The target was a peptidase C51 domain-containing protein from Streptomycetaceae, possibly just one domain of the full protein. The site on it was made mostly of loops, with small contributions from strands and a helix. Our starting point was a helical minibinder of 86 residues.

Target sequence: MKLSRRTAAAVTLTALTLLPLGAATAPASAAATVRDRIVSVARGEITPAGTSPEKTGSCDRYFAYHRGSGSCAKTPWCAAFAEWTWHRAGIDGTVDDLAARGIGKWGKQKGLFHQRGTYTPKPGDLVIYGEPDGGTPGHVGVVAAVHANGTLDTVDGNLGDKVALRTHLDPSTVITNHQHVSGYVSPPGA

Starting binder sequence: VKFDYSSSDFALGLDSKEVLVKYVEAIRSGQGTEFDQFMTAMAIKYYFKAKGIDPDDDSDDPDIRILKAEYNKLKEKFKKTDPNFQ

Predicted starting complex, target first:
Amino acid sequence: MKLSRRTAAAVTLTALTLLPLGAATAPASAAATVRDRIVSVARGEITPAGTSPEKTGSCDRYFAYHRGSGSCAKTPWCAAFAEWTWHRAGIDGTVDDLAARGIGKWGKQKGLFHQRGTYTPKPGDLVIYGEPDGGTPGHVGVVAAVHANGTLDTVDGNLGDKVALRTHLDPSTVITNHQHVSGYVSPPGA
Amino acid sequence: VKFDYSSSDFALGLDSKEVLVKYVEAIRSGQGTEFDQFMTAMAIKYYFKAKGIDPDDDSDDPDIRILKAEYNKLKEKFKKTDPNFQ
């Protein structure tokens, strides 16, 4: 009398009790660095297309750390903006000079100024246009990114009367306010 | 004429229409470096900002018309190399 019966091909549901290798929870995000906060603050201020911070007066807030502050509609404000980004990131007791080259002078006095061509800038540094001597004219921007080819992205106050992102700037050739880049000022303690 | 921009905290705060017209006349006569031309353009820009003068509007003031004409000329000169004149 017949027969061995073949069991139908069981799809082996291997209820592998292999616990997921840590996949159930993402690791906690690392705390943002001061440099990350500076860049985030600066990028958040980029003027929306079709708006004017000088016409609305919204850029007046960048003078919050300068006693007897001017109006951004009437006073150059690139230095005030750059310094404001540092203050908003939690850096206190720093430079509050309304002259961009005055930030450079302060950086030299504090050992925080780095001459262009001798140092690789970092996000959150201030890029200084003109000699770091407190003179005029000058300009200053916030370094937002540094590319492998040595070009920079910067967020600049008072660039075309607004907060502007510039991308892939060559620090060896770029001119702003009739000045070349002299160097960079690093945020203290960063 | 002596180009002197030191009258304010930022060396851009010339509030004298008469001084700016003298600077423009000097530039038109072939005086001043390219730096003096740049600084004069910036000084006119901030003079207009301080006075609420639109550089594109007409003016009955012959001095303001002189400043507007030179500002617009210098703006065209510098706009290729300086985003603050675009």

Every structure you will meet was computed, and every statement about binding came from a prediction about the interface, with nothing measured.

In the starting model, the binder's third helix supplied most of the contacts. Its F35, F38 and M39 gathered around target P137, N177 and H178, its Y46 lay along target K74, T75 and P76, and its K45 and K49 formed salt bridges. A loop near the binder's C-terminus added hydrogen bonds through D82 and N84.

## K68I

With K68I, predicted binding to the target stayed about level. Binder position 68 sat in the fourth helix, and neither lysine nor isoleucine made steady contact with the target. Trading a charge for a hydrocarbon there apparently mattered little to the interface, and the starting design remained the current lead.

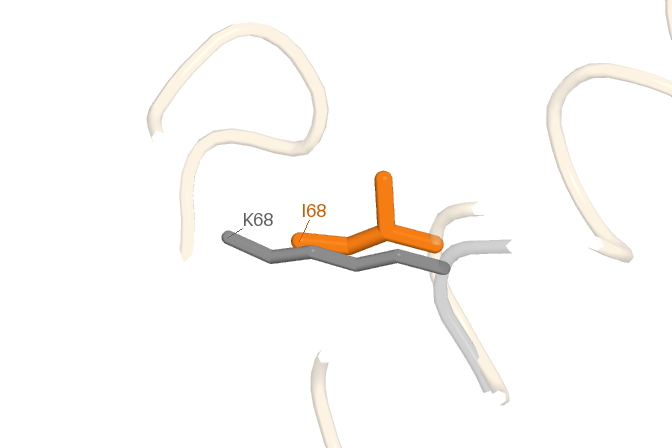
Binder edit K68I, with the old side chain gray and the new one orange; target residues are blue in these close-ups, though none was near enough to draw here. The close-ups each come from a single predicted structure, whose polar contacts are dashed; a bond that most other predictions lack is treated as absent in the text.

## F35Y

In the F35Y mutant, the modelled interaction was weakened. Binder F35, in the third helix, had rested against target P137 and H178. Tyrosine kept the proline contact and formed a hydrogen bond to the backbone of target T136, but lost H178. The new bond perhaps failed to repay the lost packing and the cost of taking a hydroxyl out of water. Phenylalanine stayed.

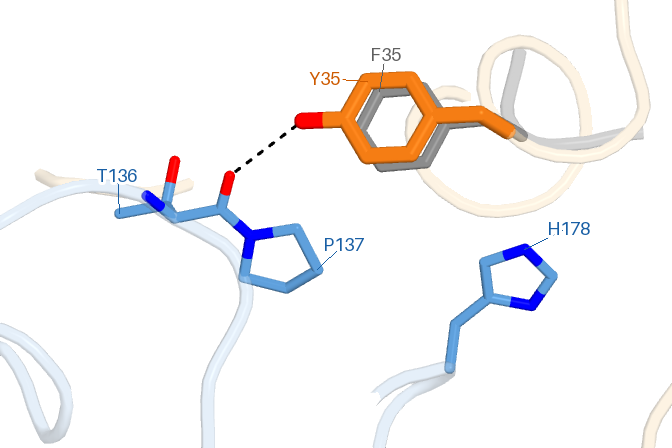
Binder edit F35Y, with target T136, P137 and H178.

## F38I

F38I was expected to lower affinity sharply. One helical turn along from F35, binder F38 had touched target P137, N177 and H178 together. With isoleucine, the binder could not be placed reliably on the target. Isoleucine is hydrophobic too, so the likely difference was shape: a shorter, branched side chain cannot cover the same surface as a flat ring. The edit was dropped.

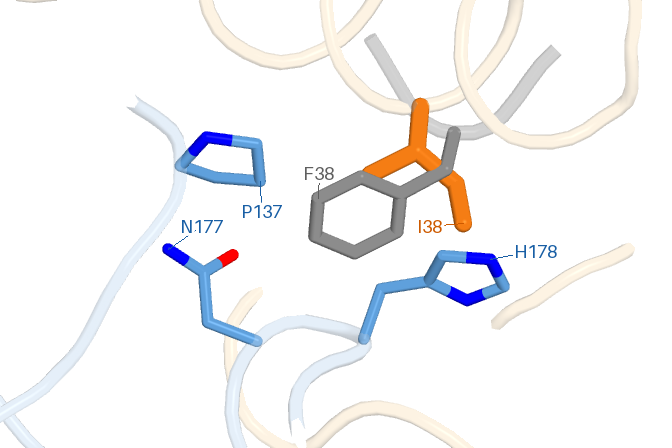
Binder edit F38I, with target P137, N177 and H178.

## Y46H

Compared with the current lead, the binder carrying Y46H showed a large loss of predicted affinity. Binder Y46 had lain across target K74, T75 and P76 while hydrogen bonding to target N158. Histidine left no dependable model of the complex. Its smaller, more polar ring probably could not cover that stretch of loop, and tyrosine was retained.

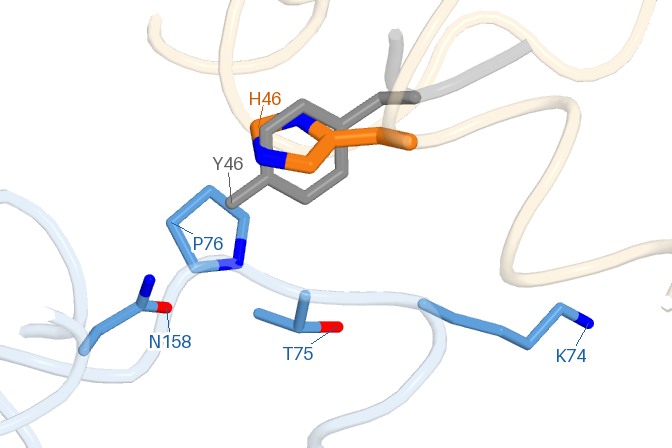
Binder edit Y46H, with target K74, T75, P76 and N158.

## A11I + A50R

The A11I + A50R mutant, set against the current lead, was predicted to be a stronger binder. In the binder's first helix, A11 had made no steady contact, whereas isoleucine just reached target P137. In the third helix, position 50 only grazed target K74, whether it was alanine or arginine. These faint contacts did not explain the gain, and neither edit was tested alone. Both were carried forward in the new lead.

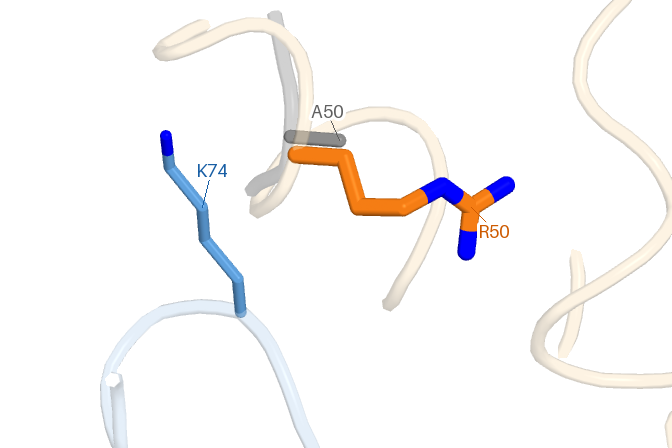
Binder edit A50R, with target K74.

## Y46W + F78S

For Y46W + F78S, computed affinity held roughly steady. Tryptophan at binder position 46 still covered target K74, T75 and P76, although the hydrogen bond to N158 disappeared. In the fourth helix, serine gave up the light touch of binder F78 on target H178.

Elsewhere, binder Y5 and M39 picked up target T136, while binder F38 left target P137 and binder D82 lost its hydrogen bonds. Gains may have offset losses, but the result suggested that a large aromatic face at position 46 could serve without the N158 bond. Neither edit was kept.

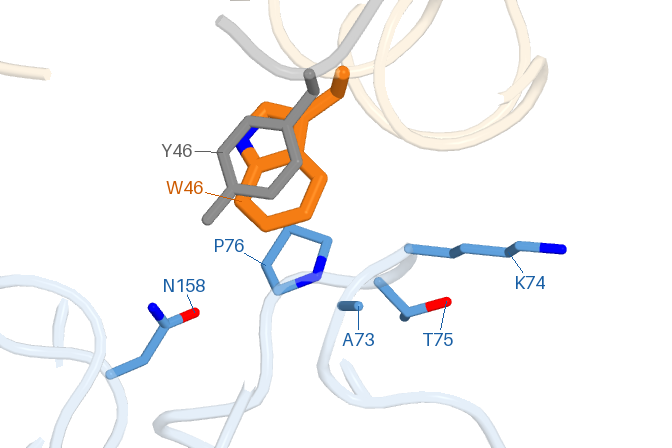
Binder edit Y46W, with target A73, K74, T75, P76 and N158.

## K49Q + D82E

Given K49Q + D82E, predicted binding dropped steeply. Binder K49, in the third helix, had formed salt bridges with target E54 and D161, which neutral glutamine cannot do. Binder D82 had hydrogen bonded to the backbone of target N177 and H178, and glutamate's extra carbon may have spoiled that geometry. The mutant gave no trustworthy bound structure, and either edit could have been responsible. The current lead stood.

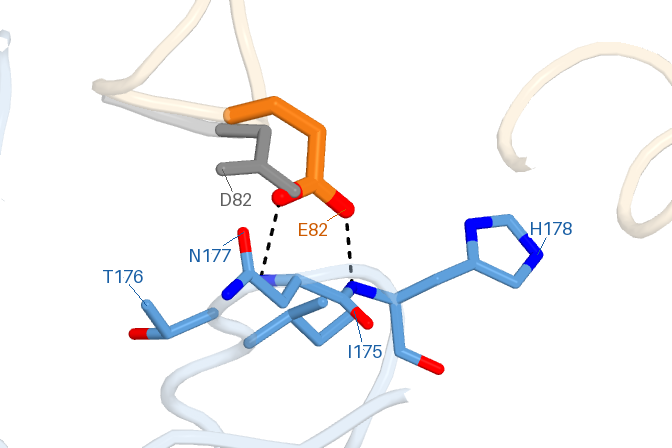
Binder edit D82E, with target I175, T176, N177 and H178.

## E34Q + D82A

In the E34Q + D82A mutant, the computed interaction was weakened. Binder E34, in the third helix, had leaned against target H178, which glutamine merely brushed. Alanine at binder position 82 lost both backbone hydrogen bonds and kept only a faint contact with target N177. Binder F78 settled against H178, evidently without making up the difference. Losing the aspartate's bonds was a plausible cause, though E34Q may have contributed, and both edits were discarded.

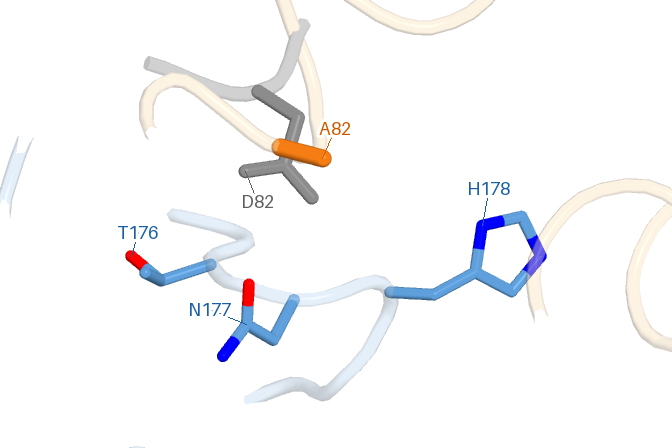
Binder edit D82A, with target T176, N177 and H178.

## K49M

K49M was expected to lower affinity greatly. Methionine is long and flexible like lysine, but has no charge to offer target E54 and D161, and no convincing complex emerged. Because this edit came alone, it pointed to the positive charge at binder position 49 as essential, which also fitted the earlier mutant containing glutamine. Lysine stayed.

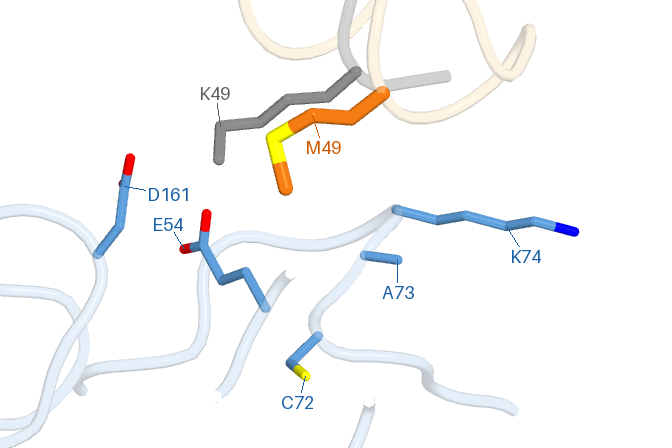
Binder edit K49M, with target E54, C72, A73, K74 and D161.

## N84Y

Relative to the current lead, the binder carrying N84Y showed a gain in predicted affinity. In the binder's C-terminal loop, N84 had touched target L159 and hydrogen bonded to N177 and the backbone of G160. Tyrosine exchanged those bonds for one to target H139, and spread across H139, L159, T176 and N177. That broader contact probably outweighed the lost bonds, even though binder F38 slipped off target P137. This mutant became the current lead.

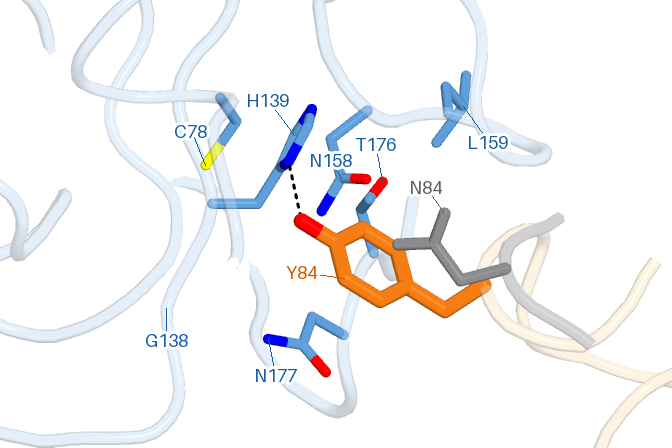
Binder edit N84Y, with target C78, G138, H139, N158, L159, T176 and N177.

## Y46I + Y84R

The Y46I + Y84R mutant was modelled as a far weaker binder than the current lead. It removed two binder rings at once, one lying along target K74 to P76 and the other among target H139, L159, T176 and N177. Its position on the target was too uncertain to read new contacts. Branched isoleucine and charged arginine may both have been poor substitutes, but their effects could not be separated. Neither was adopted.

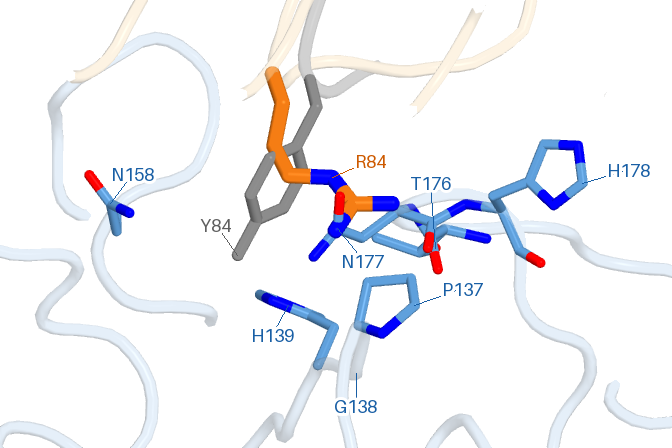
Binder edit Y84R, laid onto the earlier design's pose, with target P137, G138, H139, N158, T176, N177 and H178.

## Y5F + Y84F

For Y5F + Y84F, the predicted affinity improved. Each edit removed a hydroxyl. Near the binder's N-terminus, Y5 had lacked steady contacts, while phenylalanine lightly touched target G135, T136 and P137. At binder position 84, phenylalanine lost the H139 hydrogen bond and kept only the packing against target N177.

Meanwhile, binder F35 left target P137, and binder S7, in the first helix, gained hydrogen bonds to the backbone of target G135 and T136. Those bonds may have driven the gain, though neither edit could be credited individually. Both passed into the new lead.

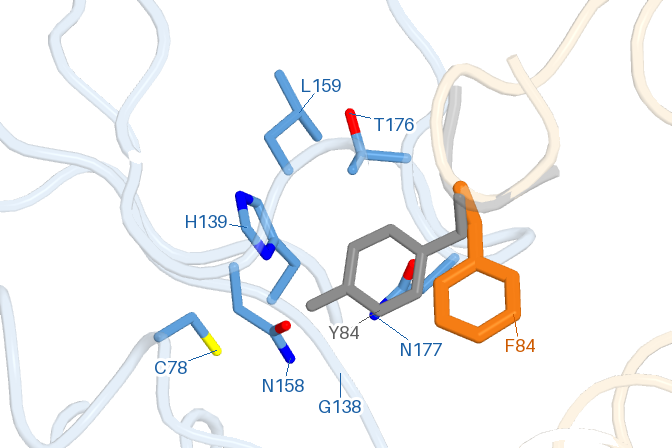
Binder edit Y84F, with target C78, G138, H139, N158, L159, T176 and N177.

## S7Q + D82F

With S7Q + D82F, computed binding fell heavily. Both binder positions had been hydrogen bonding to the target's backbone, S7 at G135 and T136, and D82 at N177 and H178. Glutamine may have been too long for the first spot, and phenylalanine has no polar group for the second. No reliable bound arrangement was found to tell these explanations apart, and the current lead was unchanged.

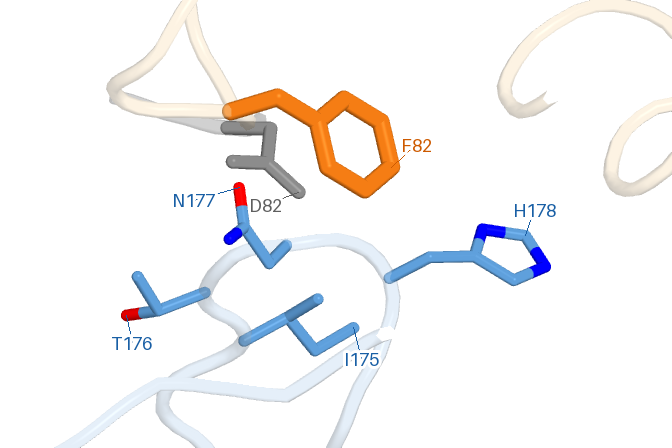
Binder edit D82F, with target I175, T176, N177 and H178.

## F10Y + F38Q

In the F10Y + F38Q mutant, the predicted interaction was severely weakened. In the current lead, binder F10 in the first helix rested on target P137, and binder F38 on target N177 and H178. Both edits made these contacts more polar, and the complex could no longer be modelled with confidence. The earlier F38I result made losing that ring a likely cause, without clearing F10Y. Both phenylalanines stayed.

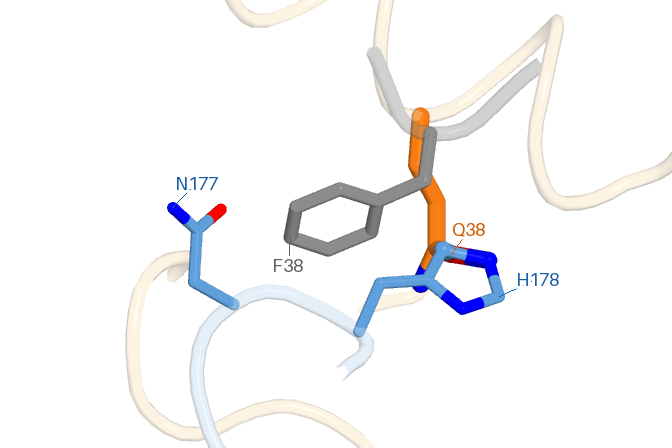
Binder edit F38Q, with target N177 and H178.

## Y46K + R50Y

Y46K + R50Y was expected to reduce affinity by a wide margin. Lysine replaced the binder ring that covered target K74, T75 and P76, probably bringing a positive charge near K74. Tyrosine replaced binder R50, which had only skimmed that same target lysine. The resulting placement was unreliable. The loss fitted a need for a large aromatic residue at position 46, although R50Y was never tested alone. Neither edit was carried forward.

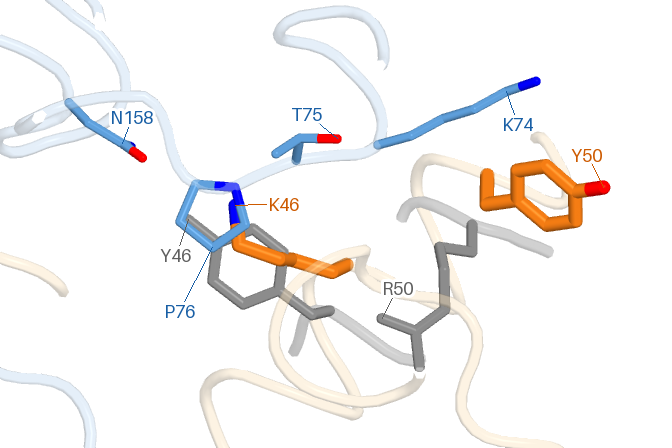
Binder edits Y46K + R50Y, with target K74, T75, P76 and N158.

## The design and its target

The best design overall was the lead established by Y5F + Y84F, which differed from the start by Y5F + A11I + A50R + N84F. Its predicted binding was far better than the starting design's, and its interface was modelled with confidence. In that model, binder I11 lay against target L98 and A99.

Final binder sequence: VKFDFSSSDFILGLDSKEVLVKYVEAIRSGQGTEFDQFMTAMAIKYYFKRKGIDPDDDSDDPDIRILKAEYNKLKEKFKKTDPFFQ

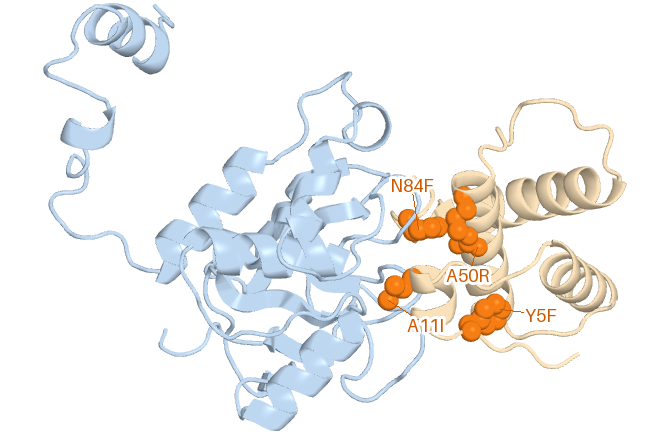
The whole final complex, with the target pale blue, the binder pale orange and the side chains that differ from the start as orange spheres.

So what did this target want? Along the binder's third helix, the predictions favored phenylalanine at 35 and 38 against the target loop holding H178, a large aromatic residue at 46 over target K74 to P76, and lysine at 49 facing target E54 and D161. Binder K45 also paired with D161, and binder M39 and M42 touched target P137 and N177 respectively, but none of these was varied.

On either side of that helix, the favored designs had hydrophobic residues at binder positions 5, 10 and 11, and an aromatic ring at 84 beside target N177. The best also used short polar side chains, binder S7 and D82, to hydrogen bond to the target's backbone, although those two were only ever changed alongside other edits.

The predictions argued against shrinking the rings at binder positions 38 and 46, neutralizing the charge at 49, or adding a hydroxyl at 35, and more tentatively against replacing the aspartate at 82.